User: A phenylalanine sits on a loop at the binding site of this target, a macro domain-containing protein from Euteleostomi. How does a 71-residue minibinder meet it?

Target: MRHQNGSLTSSCPCLGNTLEKKGGKEFVEAVLELRKKNGPLEVAGAAVSAGHGLPAKFVIHCHSPVWGADKCEELLEKTVKNCLALADDKKLKSIAFPSIGSGRNGFPKQTAAQLILKAISNYFVSTMSSSIKTVYFVLFDSESIGIYVQEMAKLDAN

Starting binder: QSSSSLFYILELEPIKKEGDKFSYKIRAYNPKREEPLEPKEFSLESYLEILENGLKPDAIVLSEGEFDENQ

Modelled complex:
Amino acid sequence: MRHQNGSLTSSCPCLGNTLEKKGGKEFVEAVLELRKKNGPLEVAGAAVSAGHGLPAKFVIHCHSPVWGADKCEELLEKTVKNCLALADDKKLKSIAFPSIGSGRNGFPKQTAAQLILKAISNYFVSTMSSSIKTVYFVLFDSESIGIYVQEMAKLDAN
Amino acid sequence: QSSSSLFYILELEPIKKEGDKFSYKIRAYNPKREEPLEPKEFSLESYLEILENGLKPDAIVLSEGEFDENQ
């Protein structure tokens, strides 16, 4: 049998080379265990694993909808809600998001930002007591940064 | 430091108000200011690197099949 580090690229179809390399064998094993117990994530679904080699205590895995699919906007909001609910279940104080939906799944950047921030706002309004003190957005380009800053300012306007 | 003043991280802190209303404290910063932010597609490797060097969040979100190269 191949050494785990040298042959991990085929061990989980939901992971690519970057996650296998950064997360290490323990992370790959945790993801495989989630898949074994729960099956593949349905659209809007989310599940939590330990972070292992990744830069967090936990990783929240989600399956965001594809732009143009039926009810894709509602499903993106539900995806975000489910991620926040898992963080609260673990009593976590902070959670970091990439721009989910606007990557390979094709949501326009403005639309994804609006839906994600709407879902976060609705979550805190509807949640009796949340442990979450901080939500981070990790962004890579000036367009995305400008969109999120603009949309976040609208939250404060009530 | 740089005239570009680009930010990789936006921080949203919900603050409970009255009834079912919230306000939000918003901060924007670049935890590593080595180069100006250039227009480019999201990279999962860059996402993880920024988090490792700038933050230690309790959780990070990963979208299946959206960002990793073998999806």
């Amino acid at each position: 049998m191949r050494h785990q580090n040298g042959s991990l690229t085929s061990s989980c179809p939901c992971l690519g080379n970057t996650l296998e390399k950064k997360g290490g064998k323990e992370f790959v094993e945790a993801v495989l265990e989630l898949r074994k117990k729960n099956g593949p994530l349905e659209v809007a679904g989310a599940a939590v694993s330990a972070g292992h080699g990744l830069p967090a205590k936990f990783v929240i895995h989600c399956h965001s909808p594809v732009w143009g699919a039926d009810k894709c906007e509602e499903l993106l909001e539900k995806t975000v809600k489910n991620c926040l609910a898992l963080a609260d279940d673990k009593k976590l104080k902070s959670i970091a998001f990439p721009s989910i939906g606007s990557g390979r799944n094709g949501f326009p950047k403005q639309t994804a930002a609006q839906l994600i921030l709407k879902a976060i706002s609705n979550y805190f309004v509807s949640t009796m007591s949340s442990s979450i003190k901080t939500v981070y957005f990790v962004l890579f380009d000036s367009e995305s940064i400008g969109i999120y800053v603009q949309e976040m300012a609208k939250l404060d306007a009530n | 430091q740089s005239s570009s003043s680009l930010f990789y991280i936006l921080e949203l802190e919900p603050i409970k108000k009255e009834g079912d209303k919230f306000s939000y404290k918003i901060r924007a910063y670049n935890p590593k200011r080595e180069e100006p932010l250039e227009p480019k597609e999201f990279s999962l490797e860059s996402y993880l690197e920024i988090l490792e060097n700038g933050l230690k969040p309790d959780a990070i979100v990963l979208s299946e099949g959206e960002f990793d190269e073998n999806q």

Model: That is the target's F140, touched by the binder's helix. Binder strands also pair with target backbone on either side of the helix. All structures and outcomes here are computed, not measured.

User: Is it correct that the binder edits F22Y and E66F outperform the parent, the best design so far?

Model: No, they are predicted to underperform. Y22 adds a hydrogen bond, but F66 abandons glutamate's bonds to target S64 and the G101–G103 backbone. That loop probably prefers a polar partner.

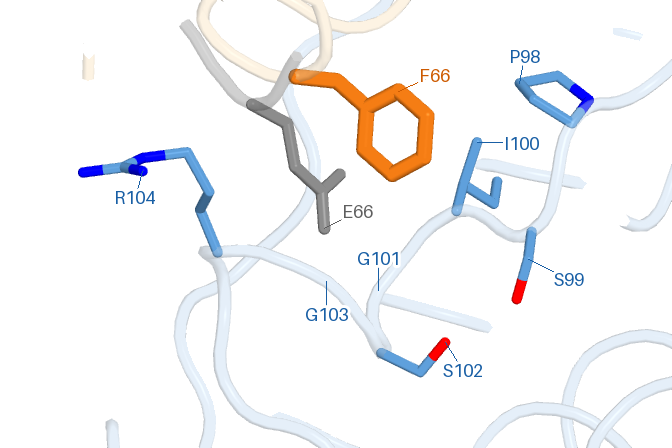
E66F beside target G101–R104, with the old side chain gray, the new orange and the target blue. Here and below, any dashes link polar atoms that lie close in one sampled model; a bond that most other predictions lack is treated as absent in the text.

User: Can E11F, Y47M, D58W and S63W out-bind the parent?

Model: No, they fall far short in prediction. The binder has no reliable placement, so blame cannot be divided. The original residues made polar contacts, including Y47 with target A96 and D58 with target K57.

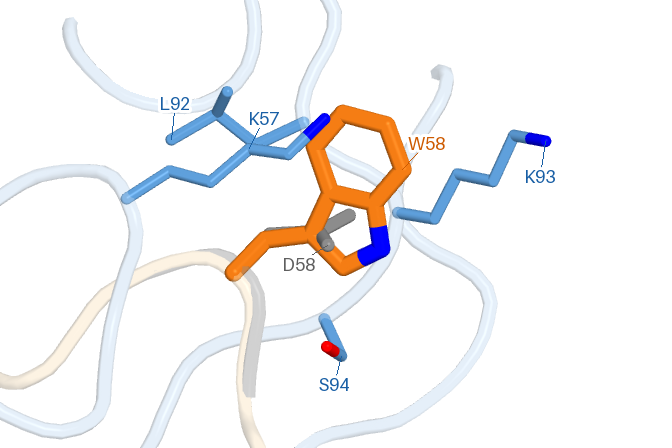
D58W near target K57, L92, K93 and S94.

User: With F22M and L62I, would binding get stronger?

Model: Yes, predicted binding strengthens, and both carry forward. M22 still touches target F124 and V125, and I62 target L19 and V59. Binder K17 newly reaches target V125, but the contacts don't single out a cause.

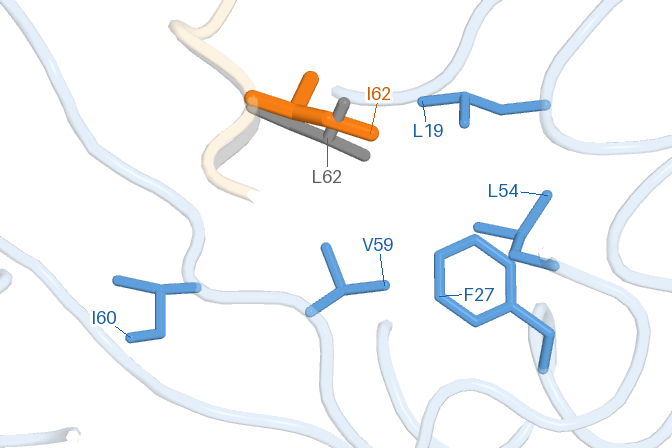
L62I near target L19, L54 and V59.

User: What happens to affinity with S2P, I26R, L55V and S63P?

Model: Predicted affinity rises, and all four join the parent. R26 keeps isoleucine's contact with target M152 and adds a salt bridge to target D156. P63 trades a hydrogen bond for packing against target P98. Either could help. V55 stays on target Y136, and P2 makes no lasting contact.

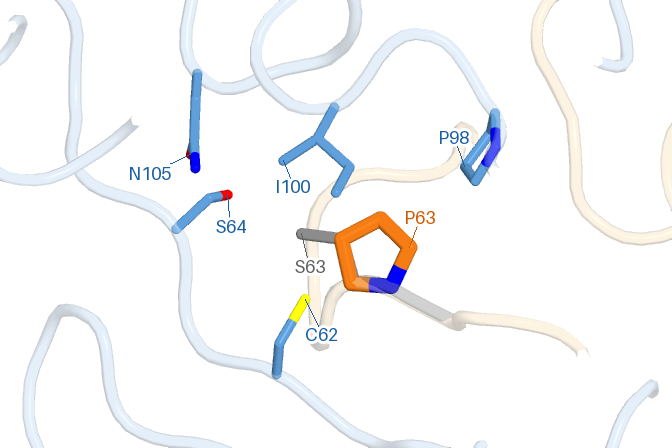
S63P near target S64, P98 and I100.

User: What do L10F and D58R do to binding?

Model: Nothing, by prediction, so the parent stays. F10 adds target I145 to leucine's hydrophobic contacts. R58 loses the salt bridge to target K57 but keeps its backbone pairing. The effects may cancel, or both be small.

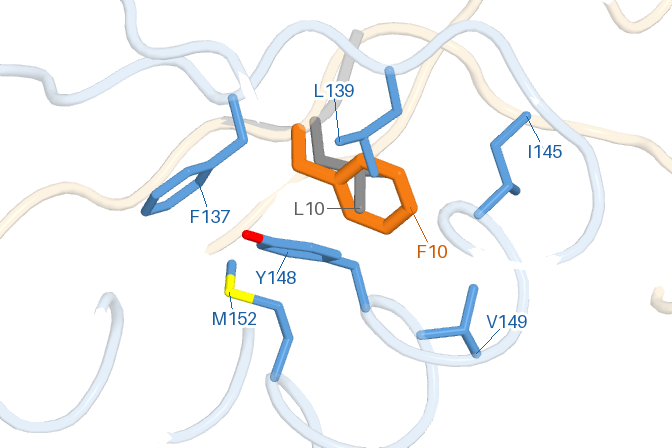
L10F among target F137, I145, Y148 and M152.

User: Is it correct that L12N with E13L outperforms the parent?

Model: No, it is expected to underperform. L12 nestled against target F137, M152 and L155. Polar N12 leaves that greasy patch, and its backbone bond shifts from target V135 to K133, suggesting a slipped strand. L13 loses glutamate's contact with target T134.

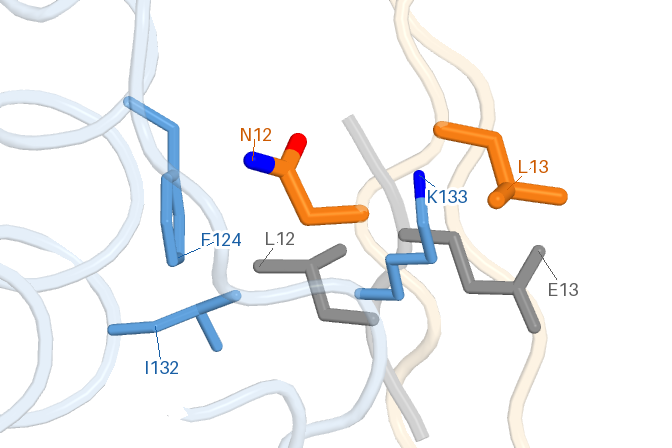
L12N and E13L near target F124 and K133, with the old binder overlaid on the new pose.

User: Can K40Y, L44F, F67V and E69T beat the parent?

Model: No, modelled binding falls short. Smaller V67 loses target P98 and F140, while Y40 touches F140 but drops lysine's backbone bond to it. Either loss could matter. F44 keeps leucine's partners, and position 69 stays peripheral.

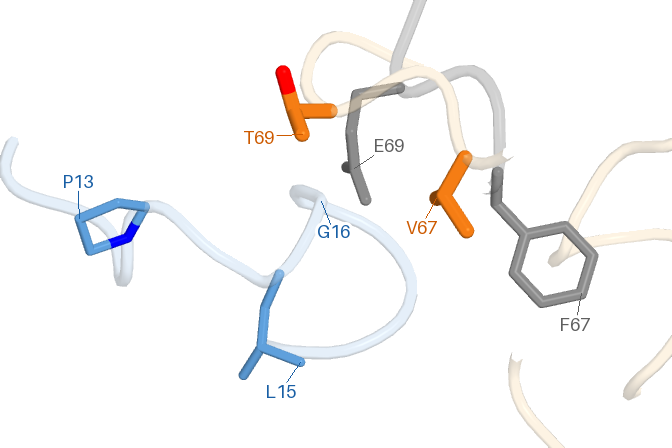
E69T and F67V with target P13, L15 and G16, the old binder overlaid on the new pose.

User: Would I9V and I62L strengthen binding?

Model: No, predicted binding stays about the same, and neither is kept. V9 still meets target Y136, and L62 target L19 and V59. Both positions seem to tolerate these similar aliphatic side chains.

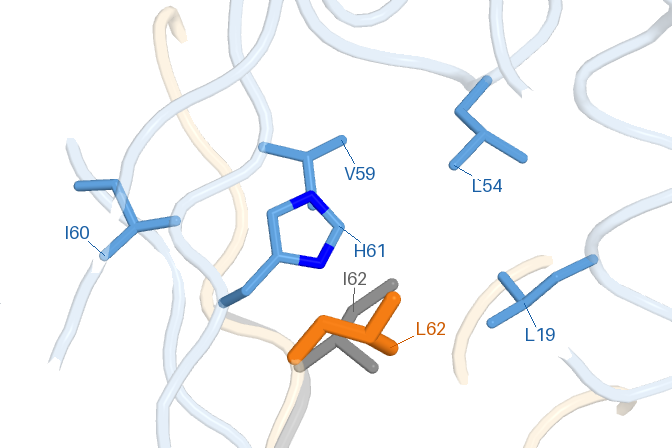
I62L near target L19, V59 and I60.

User: How does affinity respond to Y8W, L12Y, K17R and E52K?

Model: Computed affinity falls. K52 forfeits the salt bridge to target K22, R17 lets go of target V125, and W8 shifts from target F140 to I145. Y12 keeps leucine's partners and adds more, which may not offset those losses.

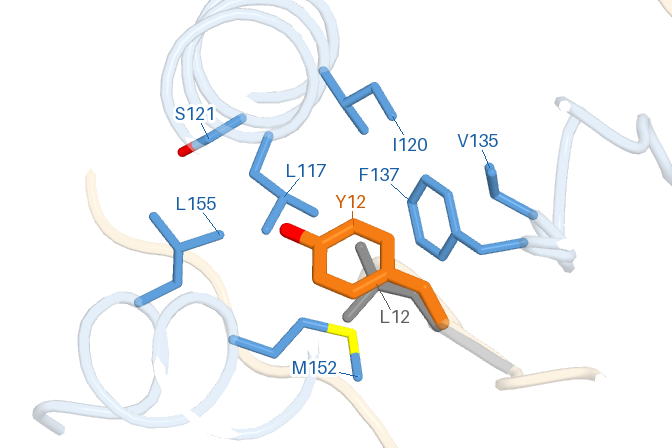
L12Y among target I120, F137, M152 and L155.

User: What is the effect of E13L with I60L?

Model: Improvement, as predicted, and both carry forward. L60 retains its strand pairing and adds target P55, perhaps filling that hydrophobic corner better. L13 touches target T134, as glutamate did. Its presence here points to L12N as the likelier problem in round six.

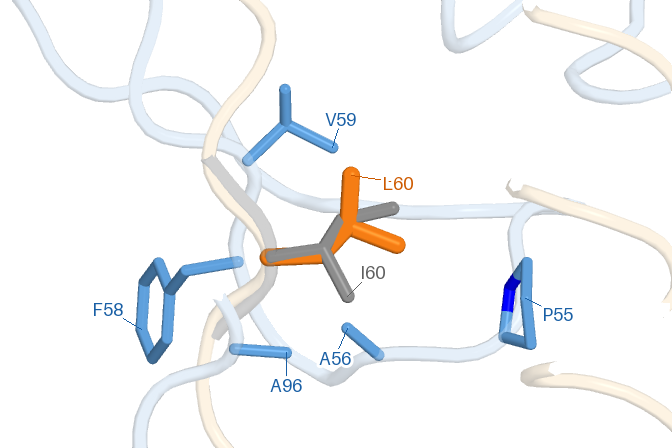
I60L near target P55, A56 and V59.

User: Is it correct that V55W with I62L outperforms this parent?

Model: No, it is predicted to underperform badly. W55 loses valine's contact with target Y136. L62 keeps its partners and was tolerated in round eight, so the bulky tryptophan is the main suspect.

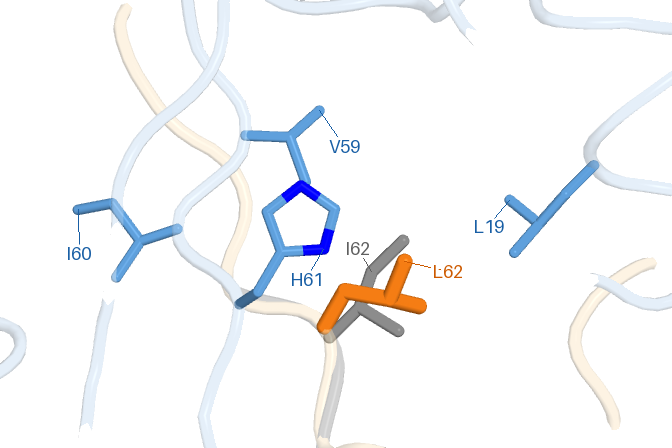
I62L beside target L19, V59 and H61.

User: Can L44F and P63E out-bind the parent?

Model: No, they fall far short in the model. E63 gains hydrogen bonds to target S64 and N105 but loses proline's packing on P98, and may put charge too near binder E66. F44 still touches target T18 and L19, yet it also featured in round seven's decline, so either edit could be responsible.

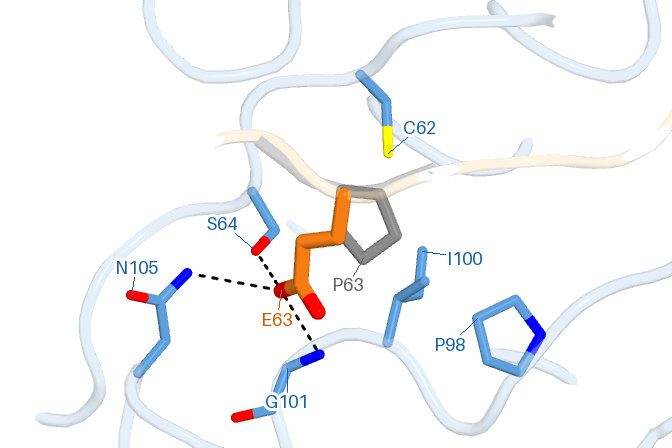
P63E near target S64, P98, I100 and N105.

User: If the binder carried F7Q and Y47F, would it bind more strongly?

Model: No, it is expected to weaken. F47 keeps the ring's packing but lacks the hydroxyl that bonded to the backbone of target A96. That is the likelier cost, since position 7 only grazes target I145 either way.

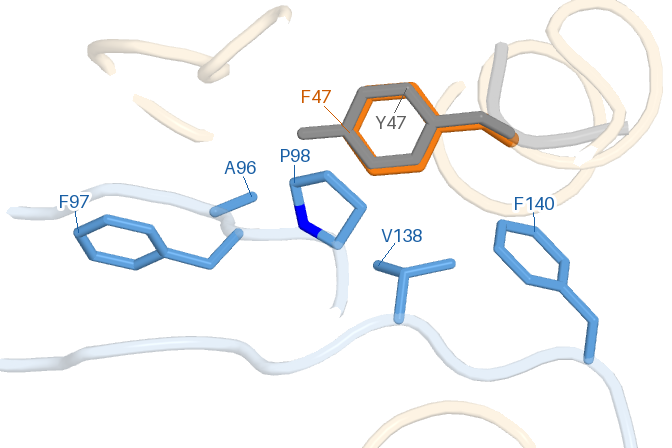
Y47F among target A96, F97, P98 and F140.

User: What happens to affinity with I50F and L51A?

Model: Predicted affinity drops sharply. Small A51 no longer reaches target A96 or V138, while F50 gains A96 but leaves F140. The larger ring apparently cannot make up for the shortened neighbor.

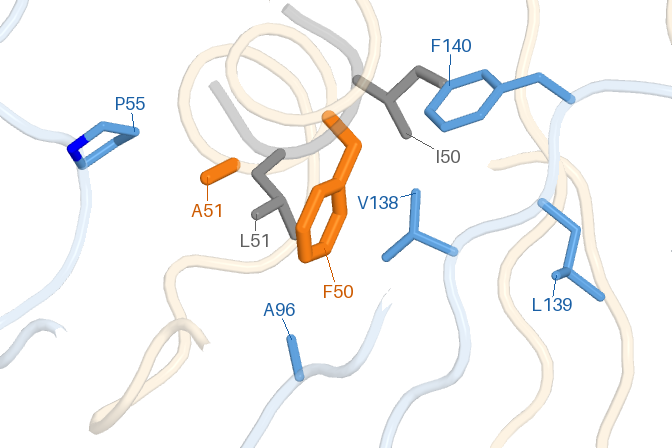
I50F and L51A near target P55, A96, V138 and F140.

User: A verdict on R26G with E45N?

Model: Decline, and a large predicted one. Glycine gives up the salt bridge to target D156 and most packing on M152 and A153, and may loosen the binder's strand. Position 45 hardly touches the target before or after, making R26G the probable cause.

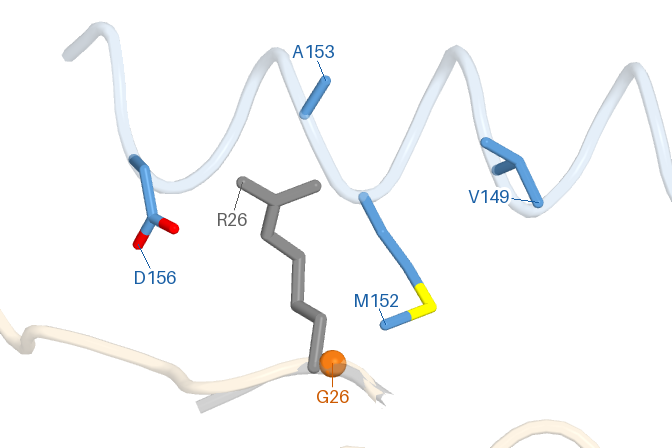
R26G near target M152, A153 and D156.

User: Is it correct that L10F with E64Q outperforms the parent?

Model: No, its predicted binding is far worse. Neutral Q64 loses the salt bridge to target R35 and contact with C14. F10 trades target Y148 for F137. L10F was part of a tie on an earlier parent, so suspicion leans toward the lost charge.

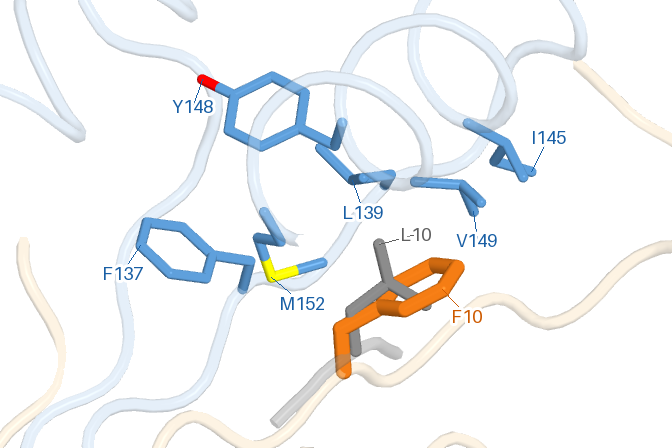
L10F near target F137, L139, I145 and M152.

User: Can D20E and N70H beat the parent?

Model: No, they are predicted to fall short. H70 loses asparagine's hydrogen bond to target T18, a plausible cost, while position 20 merely brushes target V125 in both versions.

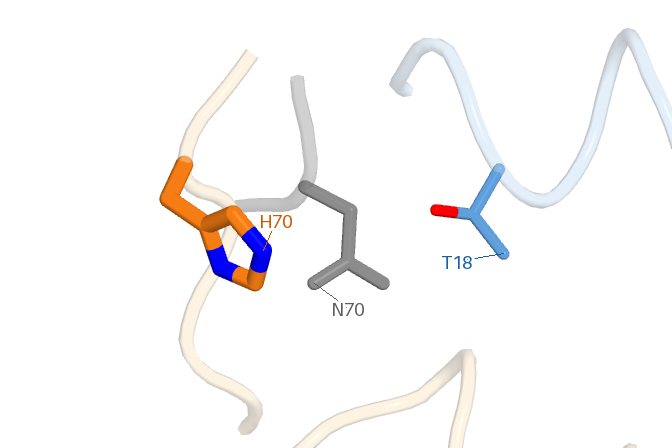
N70H near target T18.

User: Would P14F and L51W make binding stronger?

Model: No, modelled binding weakens greatly. F14 adds target I120 and V135 to proline's contact with F124, but W51 loses target A96 and V138, as alanine did. Leucine's shape may be what fits there, though removing the proline could also hurt.

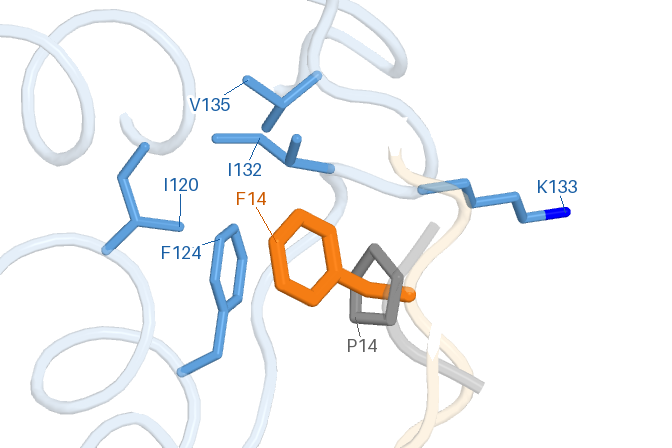
P14F among target I120, F124 and V135.

User: What happens to affinity with E11R, L44I, P57Q and A59T?

Model: Computed affinity falls steeply. Q57 loses proline's packing on target I95 and A96. T59 adds contacts but may crowd the space between the target's strands, and binder L51 loses target P55 and A96. R11 and I44 keep their partners, though no edit is isolated.

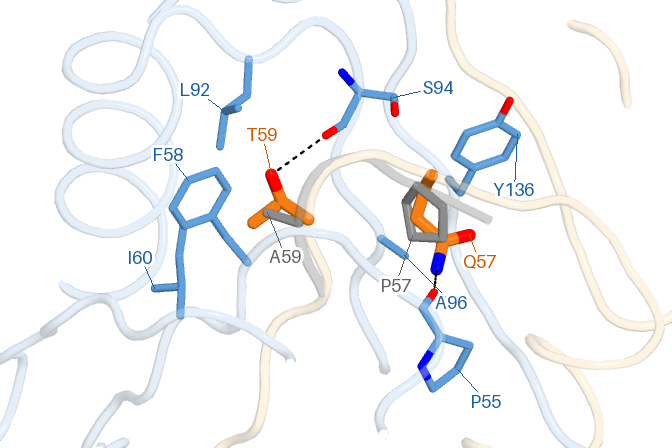
A59T and P57Q near target F58, S94, A96 and Y136.

User: Which design comes out best overall?

Model: The round ten design, carrying S2P, E13L, F22M, I26R, L55V, I60L, L62I and S63P. It is predicted to bind far better than the start, with a confidently modelled interface.

Final binder: QPSSSLFYILELLPIKKEGDKMSYKRRAYNPKREEPLEPKEFSLESYLEILENGVKPDALVIPEGEFDENQ

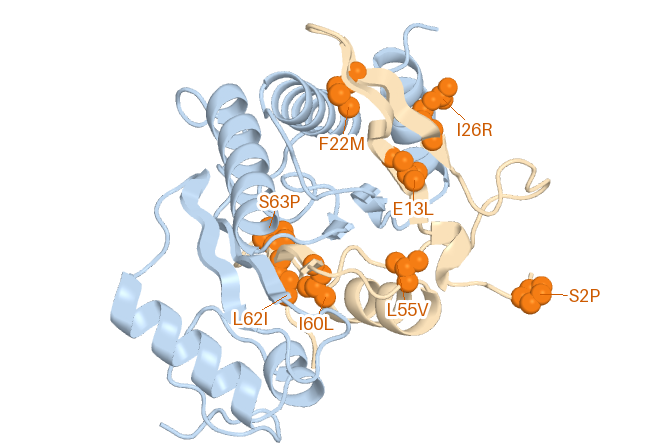
The final complex, with the target pale blue, the binder pale orange and the changed side chains as orange spheres.

User: So what does this target want from a binder?

Model: The predictions favor backbone pairing in two places: binder positions 8–12 along target V135–L139, and 58–62 between the target strands containing F58 and A96. They favor hydrophobic side chains at binder 10, 12, 60 and 62, proline at 57 and 63, and small alanine at 59. On the binder's helix, Y47 supplies a ring and a hydroxyl, while I50 and L51 cover target V138.

Around that core, the favored polar pairs are binder R26 with target D156, E52 with K22, E64 with R35, N70 with T18, and E66 with the glycine-rich loop. The predictions argue against removing those partners, making position 12 polar, shrinking 51, or putting tryptophan at 51 or 55. Because edits came in groups, each preference remains an inference.